# Sequence changes in a minibinder against an ArsR family regulator

The target was an ArsR family transcriptional regulator from Alphaproteobacteria.

Target sequence: MVQFVHPARGDITLEGVLAALADPMRLRIVKALLGQGDCLSCTAAAPCPDMAKSTLSNHFRVLREAGLIRTTKKGVENRNIVREADINARFPGLLKAILKHAGE

Starting binder sequence: SREERYQRQVLKMIIEALGKGSKDYKDFVRDETEYYLGKAKAAIAAGNDTKRNREYKSLLESMLRALKKDDDKAIKKTLKSMRKFLQ

Co-folded model of the target and the binder:
């Protein structure tokens, strides 16, 4: 497996998390990943089925570099999971509060 | 530093992906190298113009060139340089 670039827990910033979640597509991606409870491929977590692959890939990169998801490349597919424990450790209650209102 | 940890992760990802030798990873690594090269250039333009940052940028430039040409010899040479940079 190939490890993607991810910030350490201590390098995750509030402004980085908020900037990454200030996009309705990225909010939907994070909600989808949490709703499954498992690792998901990029295409399985897509907010709409016809989104361009490059656009989708960029959304995941933004989430990954903010520290919101962990991505592992296995062959040609990516597996993604929300870094819920790290975000909760850094910012208790923040992720839950944001996602409660996502889609309003 | 945070920047050095980031750079090390980028180079380790490239080394791991290309060390497996699969063509499945070449397109992925080319796209990632181009992205991280853009960030390295921006950091230097913003005033973070250090010897380490120039060397890091140069490694990414060499790798991107080698991948665009599908030059396996240049890829291997650049991987060796990346490993040396990480020591």
């Amino acid at each position: 497996m190939v490890q993607f670039v991810h910030p350490a827990r201590g390098d995750i910033t509030l402004e980085g998390v908020l900037a990454a979640l200030a996009d309705p597509m990225r909010l939907r991606i994070v909600k989808a990943l949490l709703g499954q409870g498992d690792c998901l491929s990029c295409t399985a977590a897509a907010p709409c089925p016809d989104m361009a692959k490059s656009t989708l890939s960029n959304h995941f990169r933004v989430l990954r570099e903010a520290g919101l998801i962990r991505t592992t490349k296995k062959g040609v597919e990516n597996r993604n999971i929300v870094r819920e424990a790290d975000i909760n450790a850094r910012f208790p209650g923040l992720l839950k509060a944001i996602l409660k209102h996502a889609g309003e | 530093s945070r920047e050095e940890r980031y750079q090390r992760q980028v180079l380790k990802m490239i080394i791991e992906a290309l060390g497996k030798g699969s063509k499945d990873y070449k397109d992925f690594v080319r796209d990632e190298t181009e992205y991280y090269l853009g960030k390295a250039k921006a950091a230097i333009a913003a005033g973070n113009d250090t010897k380490r940052n120039r060397e890091y940028k140069s490694l990414l430039e060499s790798m991107l060139r080698a991948l665009k040409k599908d030059d396996d010899k240049a890829i291997k040479k650049t991987l060796k340089s990346m490993r040396k940079f990480l020591q």

All structures and effects on binding were computed, and none was measured experimentally.

## R5Q

In the presence of R5Q, predicted binding was diminished. The change replaced a positive side chain in binder helix 1 with a shorter, neutral amide. Neither this variant nor the starting design docked reliably, so contacts could not explain the decline.

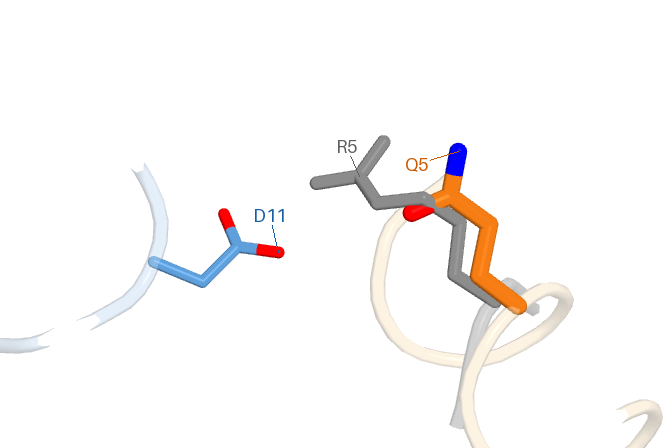
R5Q near target Asp11, with the old side chain in gray, the new one in orange and target residues in blue. These views use one predicted model apiece and draw its polar contacts as dashes; only those that persist from model to model count as bonds in the text.

## A17Y

The effect of A17Y on modeled binding, judged against the starting design, was a reduction. A large aromatic ring replaced a methyl group in helix 1. Crowding was possible, but the binder's placement was too uncertain to show it.

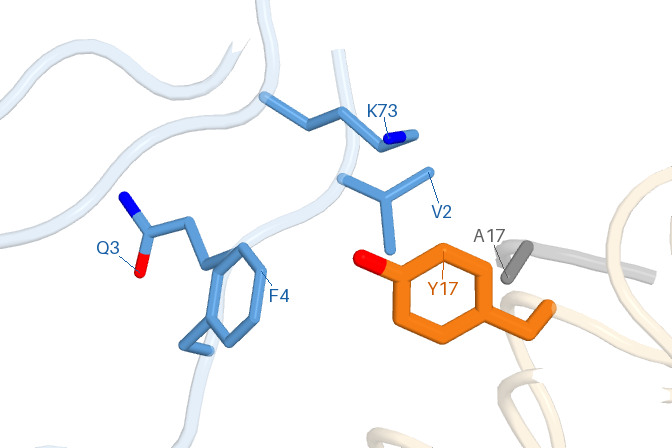
A17Y with target Val2, Gln3, Phe4 and Lys73.

## E16A

The E16A variant showed essentially unchanged predicted binding. Removing this negative charge from helix 1 left the binding mode unresolved, and the change was not kept.

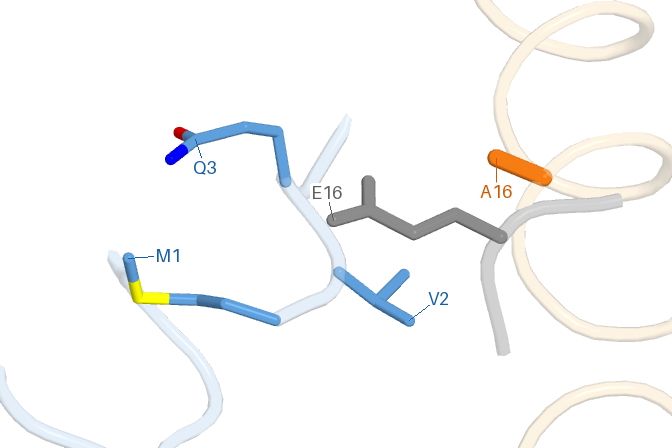
E16A with target Met1, Val2 and Gln3.

## R2H/Y35F

Against the target, the R2H/Y35F form was predicted to perform on a par with the starting design. Helix 1 exchanged an arginine for a mostly neutral histidine, and helix 2 lost a tyrosine hydroxyl while retaining the ring. No dependable complex emerged, and neither change was kept.

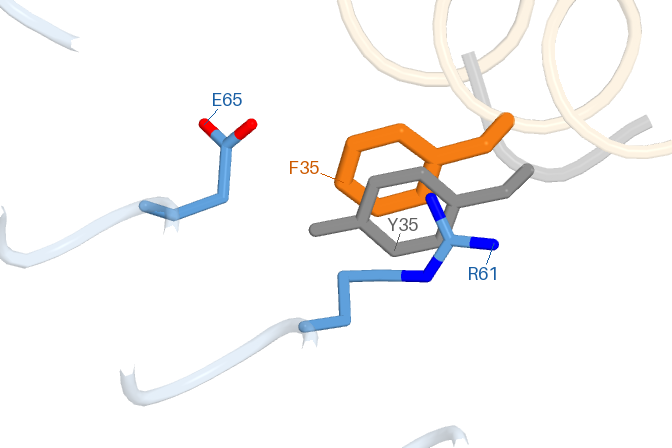
Y35F with target Arg61 and Glu65.

## M13S/A17G

With M13S/A17G, modeled binding appeared unaffected. Both changes trimmed nonpolar side chains in helix 1, but the binder still lacked a settled position in which their packing could be judged. Both were set aside.

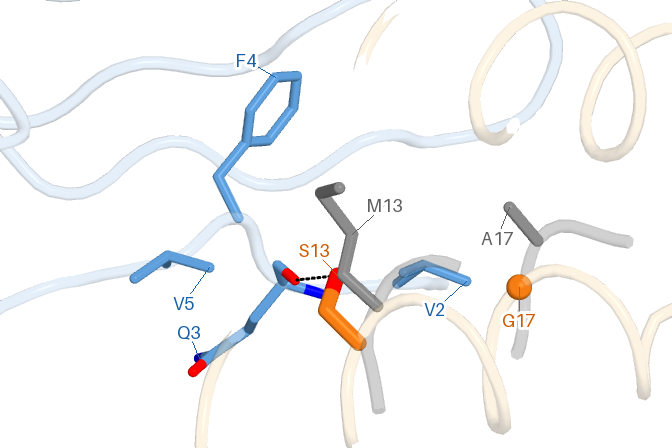
M13S/A17G with target Val2, Gln3, Phe4 and Val5.

## V10W/F28Y

The computed effect of V10W/F28Y was weaker binding than that of the starting design. The pair added a bulky indole to helix 1 and a hydroxyl to helix 2. Docking remained uncertain, and neither change could be singled out.

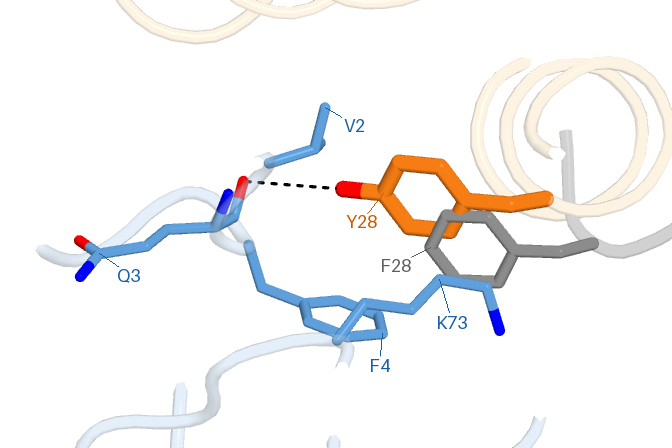
F28Y with target Val2, Gln3, Phe4 and Lys73.

## E32L/A66L

The E32L/A66L variant showed poorer predicted binding. Leucines replaced an acidic residue in helix 2 and a small one in helix 3. The added hydrophobicity produced no reliable interface, and the cause of the decline was unresolved.

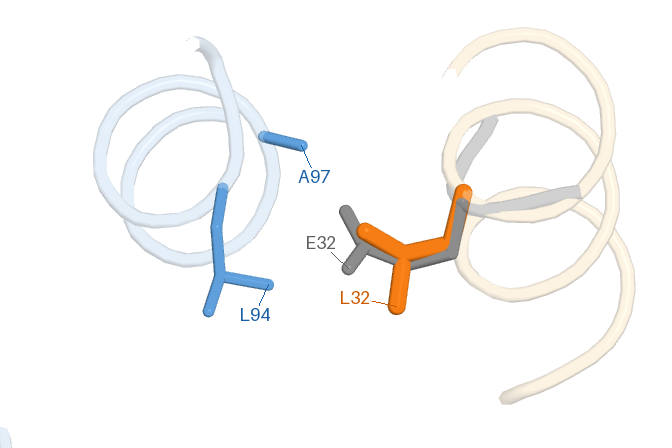
E32L with target Leu94 and Ala97, the old binder laid onto the new pose.

## D24N

The D24N form was predicted to bind about as well as the starting design. Asparagine removed a charge in helix 2 with little difference in size and made no persistent contact with the target. The starting sequence remained the best design so far.

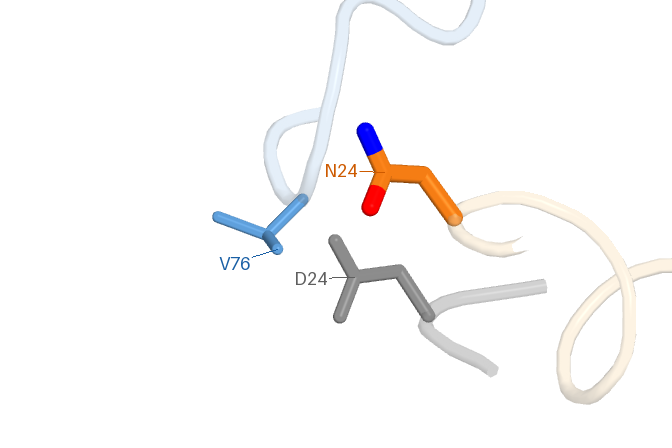
D24N with target Val76.

## M82I

In the presence of M82I, predicted binding was greatly enhanced. Ile82, in binder helix 4, did not consistently touch the target, so direct contacts did not explain the gain. The more rigid, branched side chain may have altered packing within the binder, which now adopted a defined position on the target. M82I was carried forward.

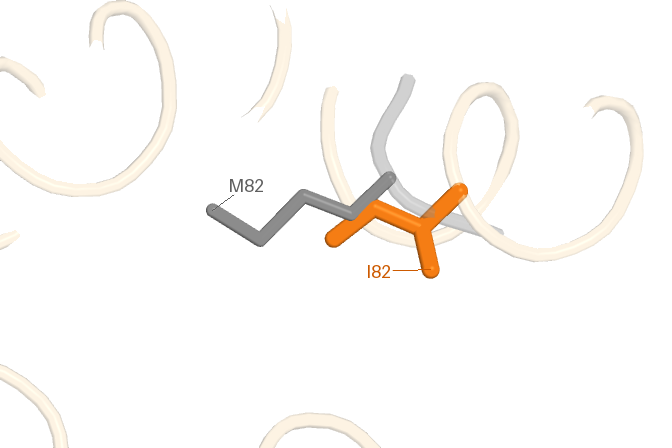
M82I, with no target residue close enough to be drawn.

## F28M

The effect of F28M on modeled binding, judged against the M82I design, was an improvement. In binder helix 2, Phe28 had packed against target Phe4 and Lys73. Met28 retained these contacts and also reached target Val2, suggesting that a flexible, nonpolar chain fitted this surface better than a rigid ring. F28M/M82I became the best design so far.

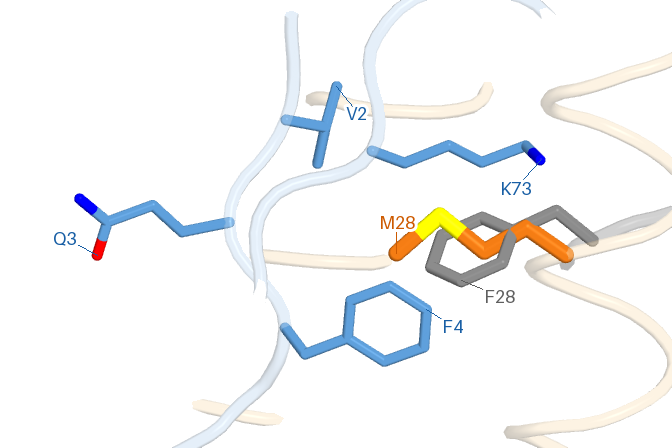
F28M with target Val2, Gln3, Phe4 and Lys73.

## R5I/E32R

The R5I/E32R variant showed far poorer predicted binding. Binder Arg5 had formed a salt bridge with target Asp11, while binder Glu32 had paired with target Arg61 and rested on target Phe4. The variant no longer docked reliably. Isoleucine could not supply the first bridge, and Arg32 would have faced a like charge, so either change may have contributed.

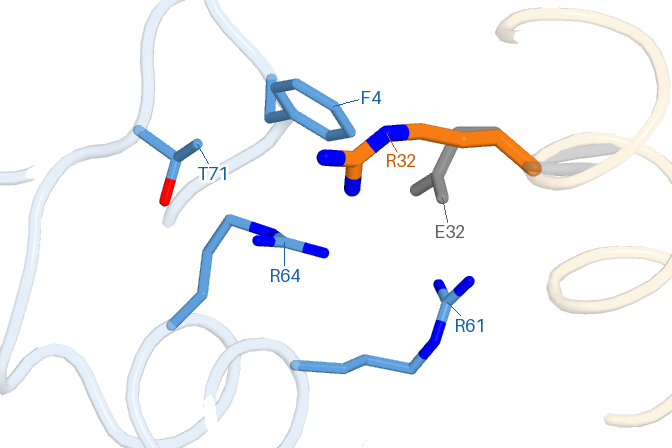
E32R with target Phe4, Arg61, Arg64 and Thr71, the variant laid onto the earlier design's pose.

## K20P/K39L

Against the target, the K20P/K39L form was predicted to perform worse than the best design so far. Lys20 in helix 1 had packed against target Val2, and Lys39 in helix 2 had formed a salt bridge with target Glu65. Neither replacement kept a stable contact.

Binder Glu16 and Asp24 also lost their packing against target Val2 and Val76, respectively, and binder Tyr25 lost its hydrogen bond to the target's Lys73 backbone. Proline may have distorted the helix, but its effect could not be separated from the loss of the lysine charge at position 39.

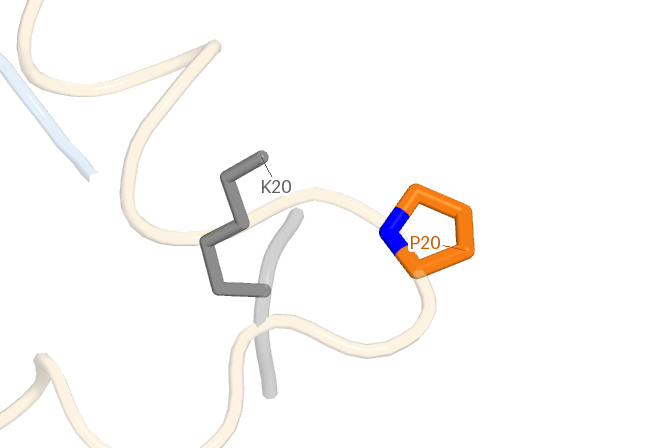
K20P, the old binder laid onto the new pose, with no target residue close enough to be drawn.

## Y35V

With Y35V, modeled binding appeared diminished. Tyr35 in helix 2 had lain against target Arg61 and Glu65, whereas the shorter valine reached only Arg61. Hydrogen bonds from binder Tyr6 and Tyr36 to Glu65 also disappeared, suggesting that the ring helped organize the surrounding interface.

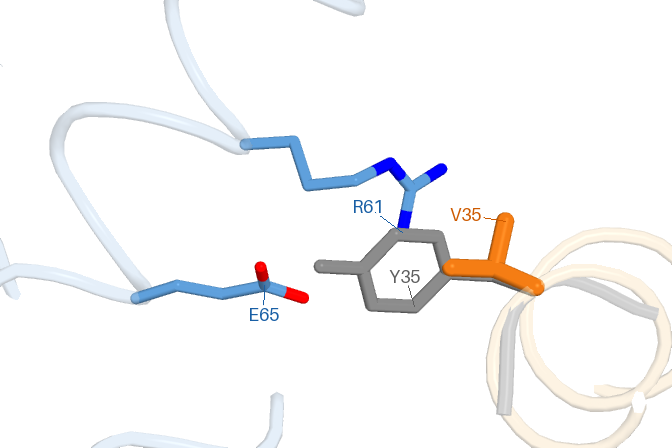
Y35V with target Arg61 and Glu65.

## D24E/E32Y

The computed effect of D24E/E32Y on binding was a large reduction from the best design so far. Binder Asp24 had packed against the target loop at Gly75 and Val76, and binder Glu32 had engaged target Phe4 and Arg61. The variant had no dependable binding mode. Glu24 preserved the charge, whereas Tyr32 added bulk and could not form a salt bridge, making it the likelier, though unproven, cause.

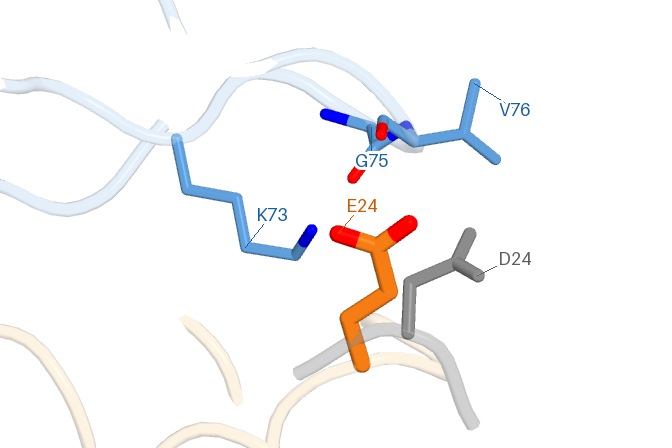
D24E with target Lys73, Gly75 and Val76, the variant laid onto the earlier design's pose.

## Y35K

The Y35K variant showed much poorer predicted binding. Binder Lys35 still packed against target Arg61 and formed a salt bridge with target Glu65 in place of the tyrosine's packing, but it also brought a positive charge close to Arg61. Repulsion and loss of the ring probably outweighed the new bridge. Together with Y35V, this suggested that a broad, neutral side chain suited these oppositely charged neighbors.

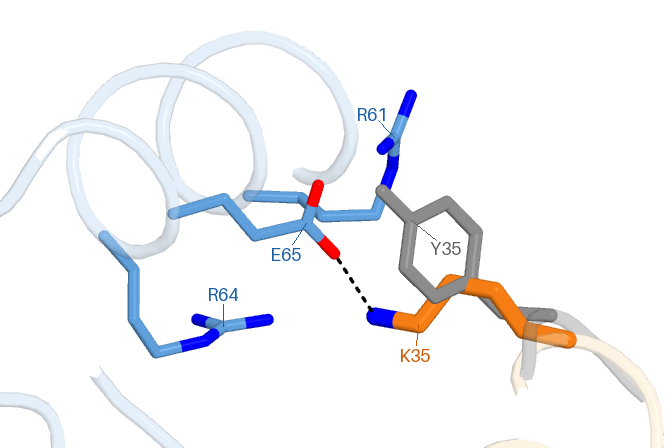
Y35K with target Arg61, Arg64 and Glu65.

## E32Q

The E32Q form was predicted to bind less well than the best design so far. Binder Gln32, nearly identical in shape to glutamate, still packed against target Phe4 but lost the salt bridge with target Arg61. This single change pointed to a need for the negative charge, consistent with the declines in the paired designs carrying Leu32, Arg32 or Tyr32.

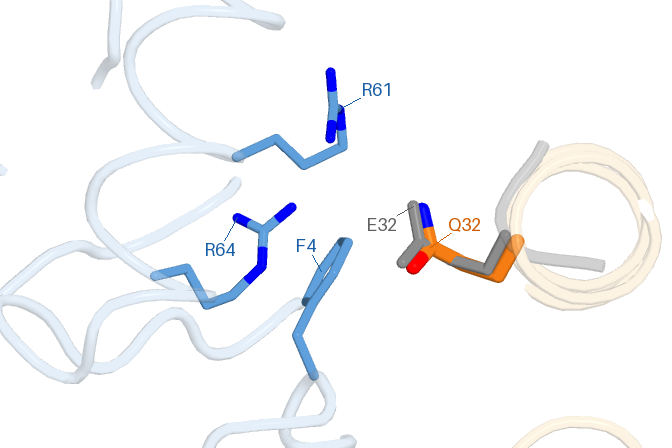
E32Q with target Phe4, Arg61 and Arg64.

## V10S/D24E

In the presence of V10S/D24E, predicted binding was enhanced. In helix 1, Val10 had packed against target Val5, which the smaller Ser10 only grazed. In helix 2, Glu24 retained the contacts of Asp24 with target Gly75 and Val76. Binder Met13 shifted from target Val5 to Val2, and binder Tyr36 lost its hydrogen bond to target Glu65.

These contacts did not clearly explain the gain, and neither change could be credited alone. The tolerance of Glu24 here did strengthen the case against Tyr32 in D24E/E32Y. Both V10S and D24E were kept.

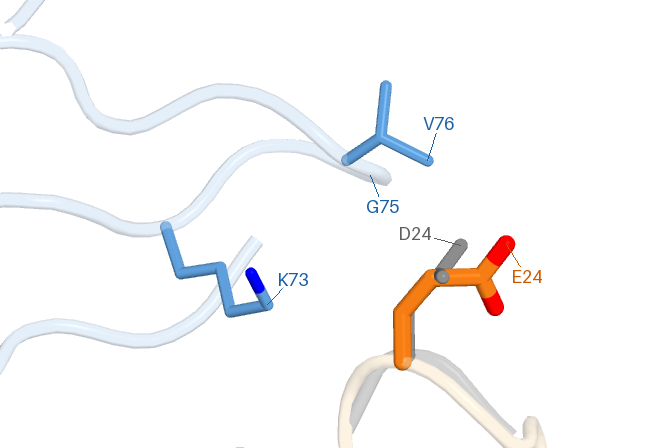
D24E with target Lys73, Gly75 and Val76.

## V10S/D24E/F28M/M82I

The best design overall combined these changes. It was predicted to bind far better than the starting design, through a confidently modeled interface on binder helices 1 and 2.

Final binder sequence: SREERYQRQSLKMIIEALGKGSKEYKDMVRDETEYYLGKAKAAIAAGNDTKRNREYKSLLESMLRALKKDDDKAIKKTLKSIRKFLQ

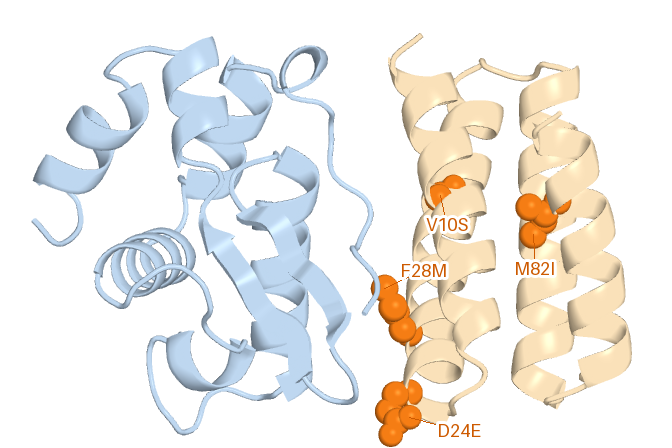
The final complex, with the target in pale blue, the binder in pale orange and side chains that differ from the start as orange spheres.

## Features favored by the predictions

The predictions favored nonpolar packing around the target's N-terminal segment. Binder Met13, Glu16, Ala17, Lys20, Tyr25 and Met28 surrounded target Val2, while binder Tyr6, Gln9 and Tyr36 covered target Val5. At binder position 28, flexible methionine was preferred to phenylalanine.

On the target helix bearing Arg61 and Glu65, the models favored an acidic residue at binder position 32 opposite Arg61 and a neutral aromatic ring at position 35 spanning both. They also paired binder Lys39 with target Glu65, and binder Arg2 and Arg5 with target Asp11, although these bridges were not tested individually in a well-docked design. Hydrogen bonds linked binder Tyr6 to target Glu65, binder Gln9 to the target's His6 backbone, and binder Tyr25 to the target backbone at Lys73 and Gly75. Isoleucine was favored at binder position 82, outside the interface, as was Ser10 together with Glu24.

The predictions argued against neutralizing or reversing the charge at binder position 32, placing a small or positive side chain at position 35, and combining proline at position 20 with loss of Lys39.